# Fitting a minibinder to an acyl carrier protein homolog

How do you cover an oily patch when it is ringed with charge? That was the problem posed by an acyl carrier protein homolog from Mycoplasmoides, whose mostly helical site set phenylalanine, leucine, valine and methionine among acidic side chains and a few basic ones. A partner had to bury the nonpolar surface without stranding the charges around it.

The target sequence, possibly one domain of the protein: MQTHEILLKIKEIAKSKNFNLNLDEKTINQPLRELKIDSLDMFSIVVSLENEFGISFDDEKLMNLKNLADLVLEVKNLLAKKGV

The starting design, a helical minibinder of 93 residues: NDDDSDDVLRELRQMIVELFKEIRRIFRELEEEKEKADDDDREEIAREYRERAKRVIDETVRRLFAVVRDSNAPNDDEIYELISSFKNFLLIN

The two are predicted to dock like this:
């Protein structure tokens, strides 16, 4: 699954939870805290990603994500380990 | 005092693991309940589950900072980095 497809899915999930993520280069490289997403919204997105893609994030890697680009890379890595 | 710092780190990591497990459980249950609910009910269900998650987070944050405050190694670099990562992910100061 390509990077832009994962980004679009993240945007779709966020929109379903009543917030709209701008997916331009500036936004995907912003620190996560600057995206104005509270902790509950972030957990909700993470759970939706795990369910949607059939993956399971490692907690410490999750805490150390800096931006959306890192999140996308981790989704991509986990999908590769799953064989998709 | 490396032993004291290792014990604090181990305790903090376990508290975070337990928190993330519980929050994931809460949000998985929410996703299931939202799929079963009528559109009109979904906002109330989401509010109830978010309140439950918030209470678990708030309790864990208080306990975690109490452990750091009461520890013999409050300024240890590894403890500081763990707390910073935790606060950054939870979007708290």
């Amino acid at each position: 699954m390509q990077t832009h497809e994962i980004l679009l899915k993240i945007k779709e999930i966020a929109k379903s939870k009543n917030f709209n993520l701008n997916l331009d280069e500036k936004t995907i490289n912003q620190p996560l805290r600057e995206l104005k997403i509270d902790s509950l919204d972030m957990f909700s997105i993470v759970v939706s990603l795990e369910n949607e893609f059939g993956i399971s994030f490692d907690d410490e890697k999750l805490m150390n994500l800096k931006n959306l680009a890192d999140l996308v890379l981790e989704v991509k890595n986990l999908l590769a380990k799953k064989g998709v | 005092n490396d032993d004291d710092s290792d014990d604090v780190l181990r305790e903090l990591r376990q508290m975070i693991v337990e928190l993330f497990k519980e929050i994931r459980r809460i949000f998985r249950e929410l996703e299931e309940e939202k799929e079963k609910a009528d559109d009109d009910d979904r906002e109330e269900i989401a509010r109830e589950y978010r309140e439950r998650a918030k209470r678990v987070i708030d309790e864990t944050v208080r306990r975690l900072f109490a452990v750091v405050r009461d520890s013999n190694a409050p300024n240890d670099d590894e403890i500081y980095e763990l707390i910073s990562s935790f606060k950054n992910f939870l979007l708290i100061n």

Every structure and outcome here was computed, and no binding was measured in an assay. Each step made one or more replacements in the binder and compared the result with the running best, which at first was the starting design.

## 1. Phe20→Ile

Phe20→Ile, in the binder's first helix, was inferior to the running best by the score. The phenylalanine had lain against the target's Phe43, Asp59 and Met63, and isoleucine reached the same residues while nearby contacts shifted. Touching the same partners need not mean fitting them equally well, and a smaller, branched side chain probably covered this surface less fully than a flat ring.

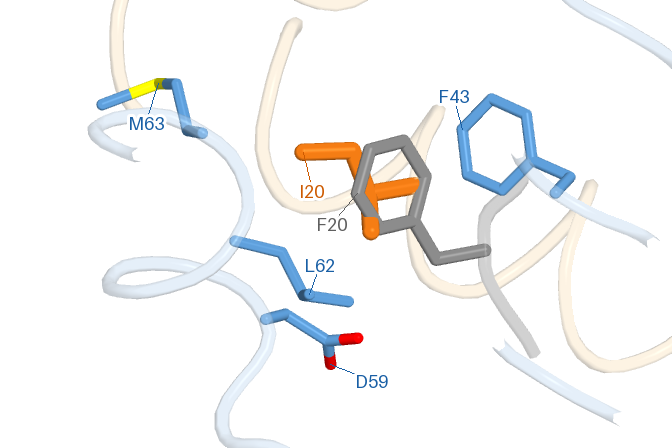
Phe20→Ile, with the old side chain in gray, the new one in orange, and the target's Phe43, Asp59, Leu62 and Met63 in blue. These views use one predicted model apiece and draw its polar contacts as dashes; a bond that most other predictions lack is treated as absent in the text.

## 2. Arg24→Lys

With Arg24→Lys, one turn further along, the design was level with the running best. Lysine did what arginine had done: it rested on the target's Val47, formed salt bridges with Glu50 and Asp59, and hydrogen-bonded to the backbone of Phe57. Either long, positive side chain seemed to serve, and the starting design stayed in place.

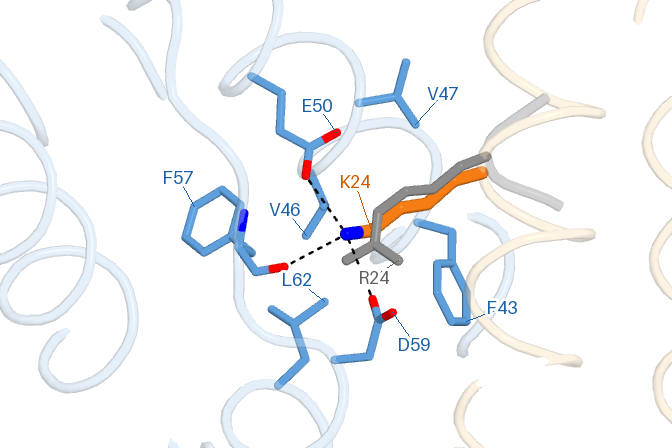
Arg24→Lys among the target's Phe43, Val47, Glu50, Phe57 and Asp59.

## 3. Phe89→Met

The score was essentially unmoved by Phe89→Met, in the third helix. The ring had touched the target's Met42, Phe43, Leu62 and Met63, whereas methionine kept only Phe43 and Leu62. Elsewhere, the binder's Leu82 settled against the target's Met63, so repacking may have offset the loss. The replacement was not kept.

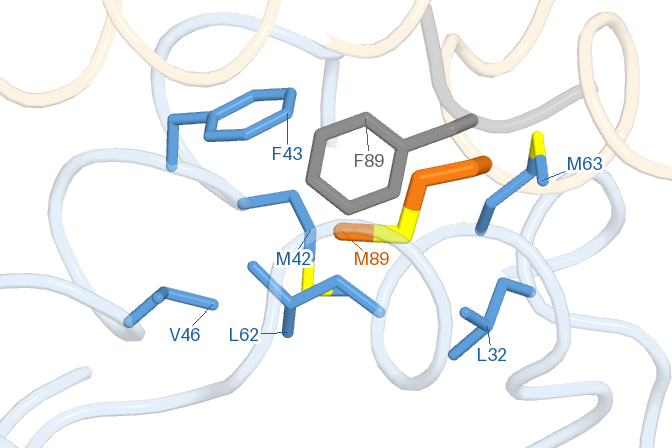
Phe89→Met beside the target's Met42, Phe43, Leu62 and Met63.

## 4. Ala53→Glu

Ala53→Glu, in the second helix, gave a design inferior by the score. Alanine had only grazed the target's Leu40. Glutamate leaned on that residue and hydrogen-bonded both to its backbone and to Ser39, which might look like progress. But the binder's Phe27 lost the target's Phe43, and its Arg28 lost the salt bridge to Glu50. Those losses, or the cost of bringing a carboxylate near the target's Asp38 and Asp41, may have outweighed the new bonds.

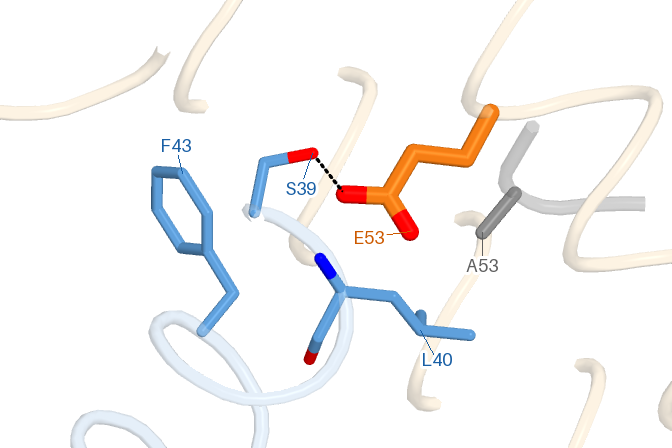
Ala53→Glu next to the target's Ser39, Leu40 and Phe43.

## 5. Arg24→Glu/Lys54→His

By the score, Arg24→Glu/Lys54→His was far inferior to the running best. Glutamate still touched the target's Val47, but it gave up the backbone bond to Phe57 and faced Glu50 and Asp59 with a like charge. In the second helix, histidine rested on the target's Leu40, which lysine had merely brushed. Turning attraction into repulsion was the likelier cause, although the two replacements were not tested separately.

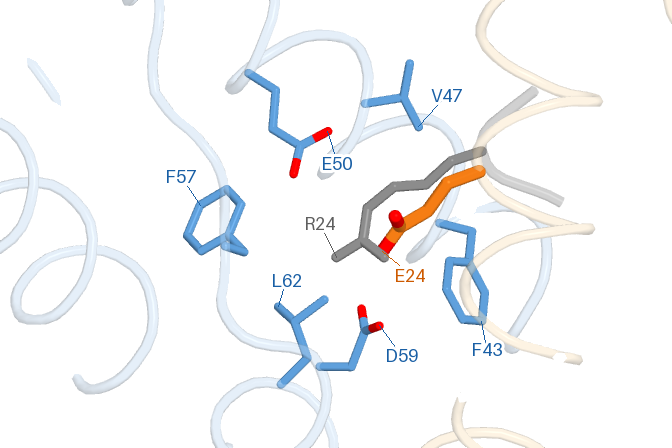
Arg24→Glu facing the target's Val47, Glu50, Phe57 and Asp59.

## 6. Glu31→Ser

Glu31→Ser, in the first helix, scored about the same as the running best and was set aside. Glutamate had made a salt bridge with the target's Lys17 and a hydrogen bond with Ser48, while serine made no lasting contact. Why was so little lost? Polar pairs at the edge of an interface compete with water, so these may have contributed little to begin with.

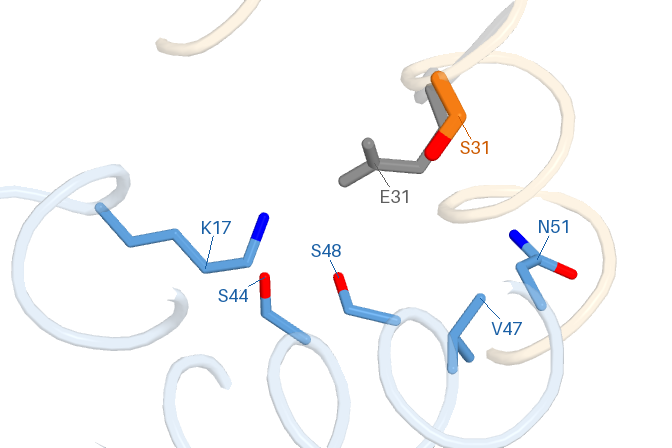
Glu31→Ser near the target's Lys17 and Ser48.

## 7. Ile16→Trp

Ile16→Trp, also in the first helix, proved inferior by the score. Like isoleucine, tryptophan lay on the target's Met63, so the extra bulk found no new partner. Meanwhile the binder's Phe89 came away from that methionine, although its Asn88 gained bonds to the target's backbone at Leu32 and Arg33. The large indole may have disturbed the packing shared around Met63.

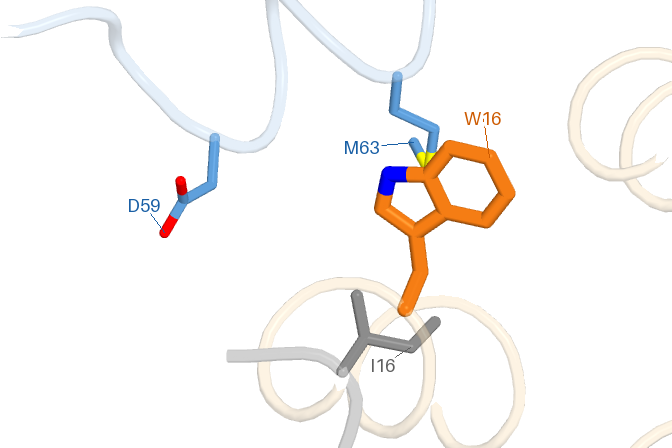
Ile16→Trp alongside the target's Asp59 and Met63.

## 8. Leu91→Asn

Leu91→Asn, in the loop after the third helix, was superior by the score and became the running best. Leucine had pressed against the target's Arg33, Ile37 and Asp38, a largely polar setting for a hydrocarbon. Asparagine stayed against Arg33 and hydrogen-bonded to the backbone of Ile37, so a small amide plausibly suited this edge better. Other contacts moved too: the binder's Arg24 gained packing on the target's Phe43 and Phe57, while its Arg50 lost the salt bridge to Asp38.

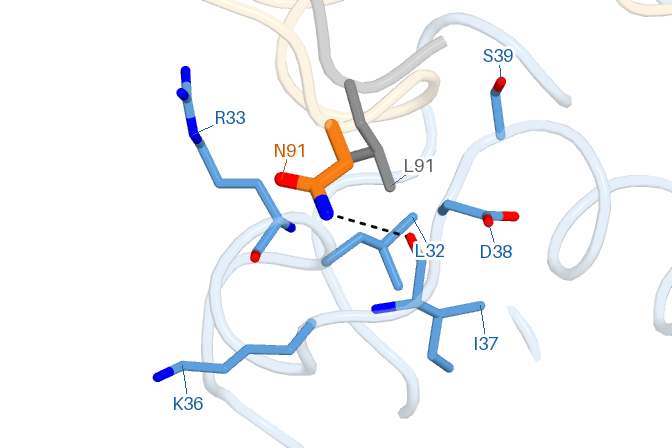
Leu91→Asn by the target's Arg33, Ile37 and Asp38.

## 9. Phe20→Met/Lys54→Met

Against this new running best, Phe20→Met/Lys54→Met was far inferior by the score. Met20 touched the target's Phe43, Asp59, Leu62 and Met63, just as the ring had, and Met54 took over lysine's contact with Leu40. The binder traded salt bridges, losing Arg28's to the target's Glu50 and regaining Arg50's to Asp38. These contacts hardly explained so large a drop. Losing a rigid ring or a positive charge could have mattered, but neither replacement was isolated.

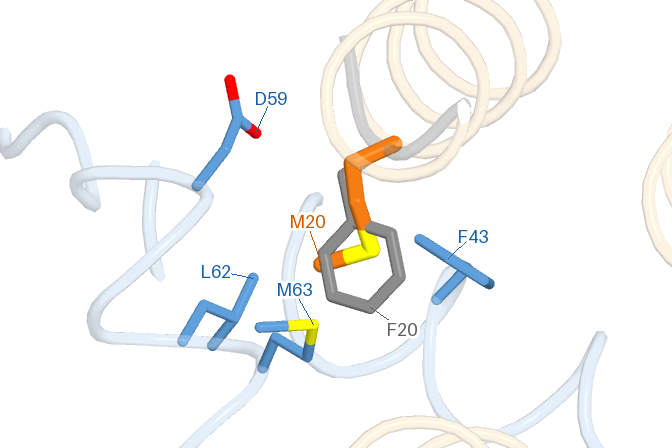
Phe20→Met against the target's Phe43, Asp59, Leu62 and Met63.

## 10. Val8→Leu/Arg24→Lys

The pair Val8→Leu/Arg24→Lys came out superior by the score, and both replacements were carried forward. Position 8, early in the first helix, had no stable contact with the target before or after. Lys24 kept the salt bridges to the target's Glu50 and Asp59 and the bond to the Phe57 backbone, while its packing shifted from Phe57 and Leu62 toward Glu50. The binder's Glu31 and Arg50 regained their salt bridges to the target's Lys17 and Asp38.

Lysine alone had made no difference in step 2, but that was in another background. Leucine, which favors helices more than valine does, may have steadied the binder, yet the credit could go only to the pair.

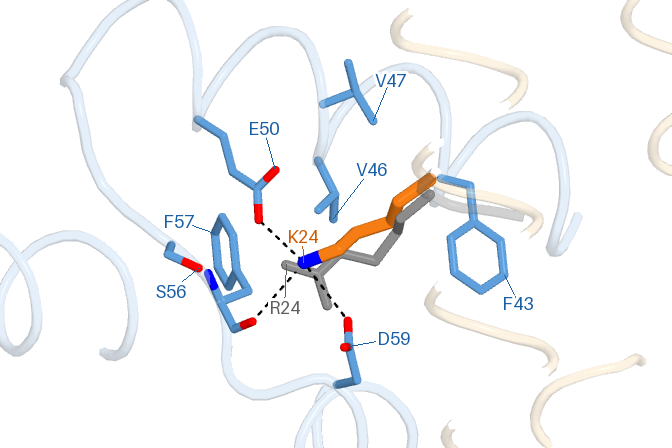
Arg24→Lys with the target's Phe43, Val47, Glu50, Phe57 and Asp59.

## 11. Ile92→Val

Trimming the terminal loop with Ile92→Val left the design inferior by the score. Isoleucine had no persistent contact with the target, and valine only just reached its Arg33. Nothing else changed at the interface, so the contacts offered no explanation.

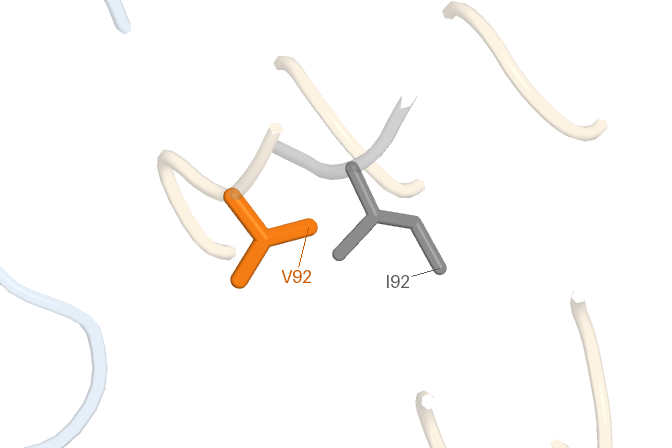
Ile92→Val, with no target residue near enough to be drawn.

## 12. Asn88→Asp

Asn88→Asp, in the third helix, roughly tied with the running best and was not adopted. Asparagine had no regular partner in that design, whereas aspartate formed a salt bridge with the target's Arg33. As with the binder's Glu31, a charge pair at the rim seemed to be worth little.

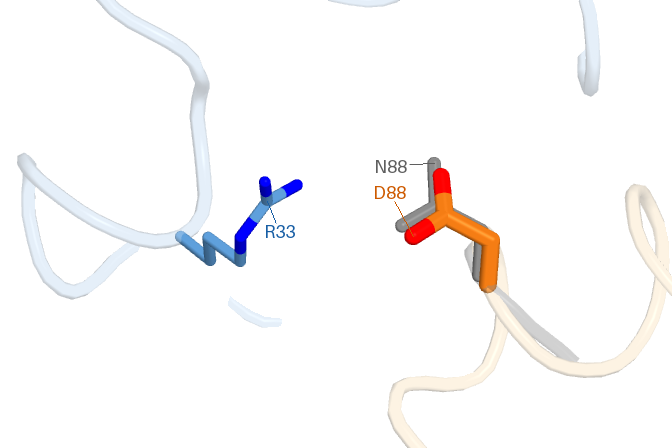
Asn88→Asp opposite the target's Arg33.

## 13. Phe89→Met

Made on the current running best, Phe89→Met was inferior by the score. The ring had spanned the target's Phe43, Leu62 and Met63, while methionine sat on Met42 and Phe43 and let the other two go. The binder also lost the salt bridges from Glu31 to the target's Lys17 and from Arg50 to Asp38, along with Ile57's contact with Leu40. The same replacement had been neutral in step 3, so the value of the ring apparently depended on the interface around it.

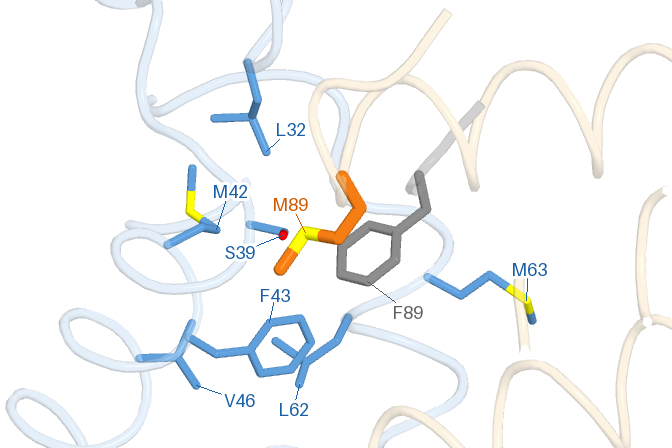
Phe89→Met amid the target's Met42, Phe43, Leu62 and Met63.

## 14. Phe20→Gln/Phe89→Tyr

The design carrying Phe20→Gln/Phe89→Tyr was far inferior by the score. Glutamine stayed on the target's Phe43 and Asp59 and hydrogen-bonded to the Asp59 backbone, but no longer reached Leu62 or Met63. Tyrosine preserved the contacts of Phe89. Putting an amide in place of a ring on this nonpolar patch was the more likely problem, though a cost from tyrosine's hydroxyl could not be excluded.

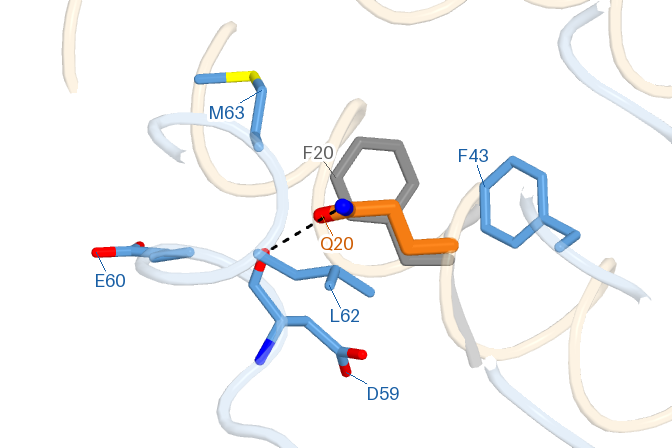
Phe20→Gln near the target's Phe43, Asp59, Leu62 and Met63.

## 15. Phe20→Ile/Ile92→Val

Combining Phe20→Ile/Ile92→Val produced a design inferior by the score. Ile20 held the target's Phe43, Asp59 and Met63 but fell short of Leu62, and Val92 again skimmed Arg33. Each replacement had been unfavorable alone, in steps 1 and 11, so both may have contributed.

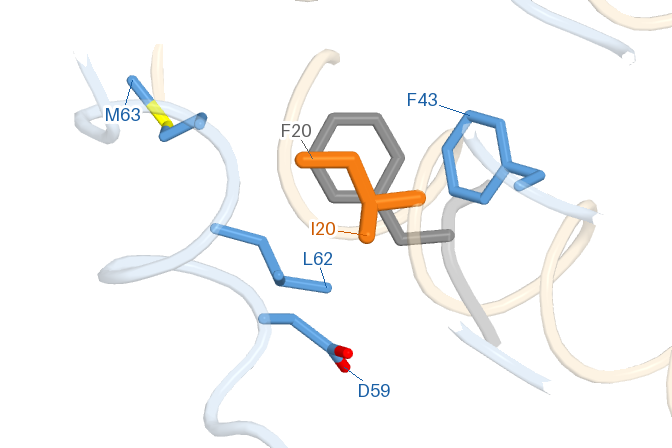
Phe20→Ile beside the target's Phe43, Asp59, Leu62 and Met63.

## 16. Phe20→Ile/Asn88→Asp

Phe20→Ile/Asn88→Asp was, by the score, far inferior to the running best. Isoleucine once more missed the target's Leu62, and this time Asp88 made no salt bridge with Arg33. Since aspartate alone had been neutral, suspicion fell mainly on the missing ring, although the contacts did not account for the size of the drop.

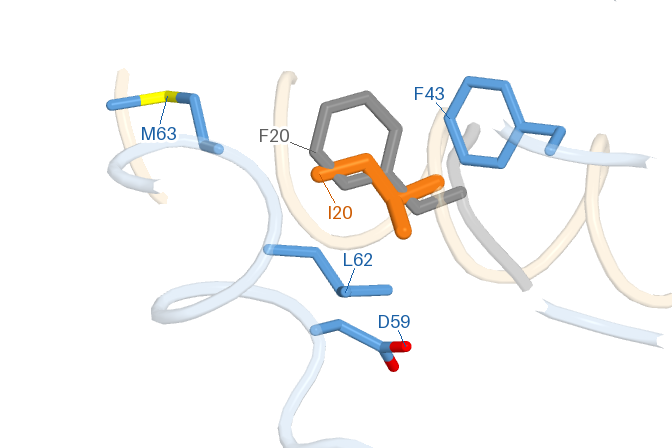
Phe20→Ile set against the target's Phe43, Asp59, Leu62 and Met63.

## What the target wants from a binder

The overall best was the design from step 10, carrying Val8→Leu/Arg24→Lys/Leu91→Asn. It was far superior to the starting design by the score, and its interface was predicted with confidence.

Its sequence: NDDDSDDLLRELRQMIVELFKEIKRIFRELEEEKEKADDDDREEIAREYRERAKRVIDETVRRLFAVVRDSNAPNDDEIYELISSFKNFLNIN

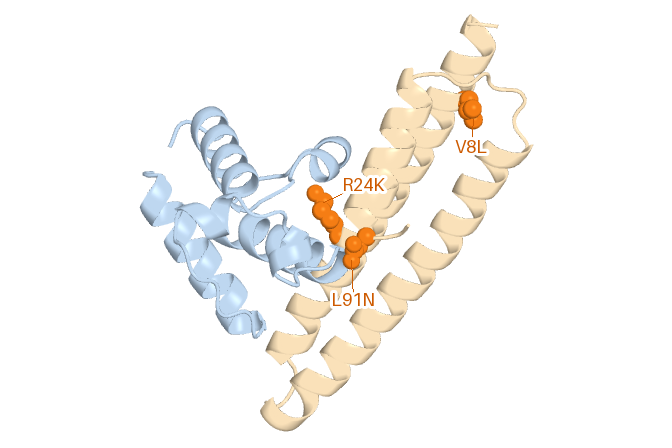
The final complex, with the target in pale blue, the binder in pale orange, and the side chains that differ from the start as orange spheres.

The predictions favored an aromatic center over the target's Phe43, Leu62 and Met63. Every design lacking the binder's Phe20 fared worse, and in the final design Phe89 was preferred to methionine. The binder's Ile16, Ile23, Phe27 and Phe86 completed the nonpolar cover, with isoleucine preferred to tryptophan at 16 and the others untested.

Around that center, the predictions favored positive charge facing the target's acids: lysine or arginine at binder position 24 for Glu50 and Asp59. The binder's Arg13, Arg28 and Arg50, never varied, paired with the target's Glu60, Glu50, and Asp38 and Asp41, respectively. In the terminal loop, asparagine was favored over leucine at 91, though its backbone bond did not persist in the final model, and isoleucine over valine at 92. Leu8 was supported only together with Lys24.

The models argued against glutamate at binder position 53 and probably at 24, against extra bulk at 16, and against relying on rim salt bridges from 31 or 88. Above all, they favored keeping the ring at position 20, with a positive side chain one turn away.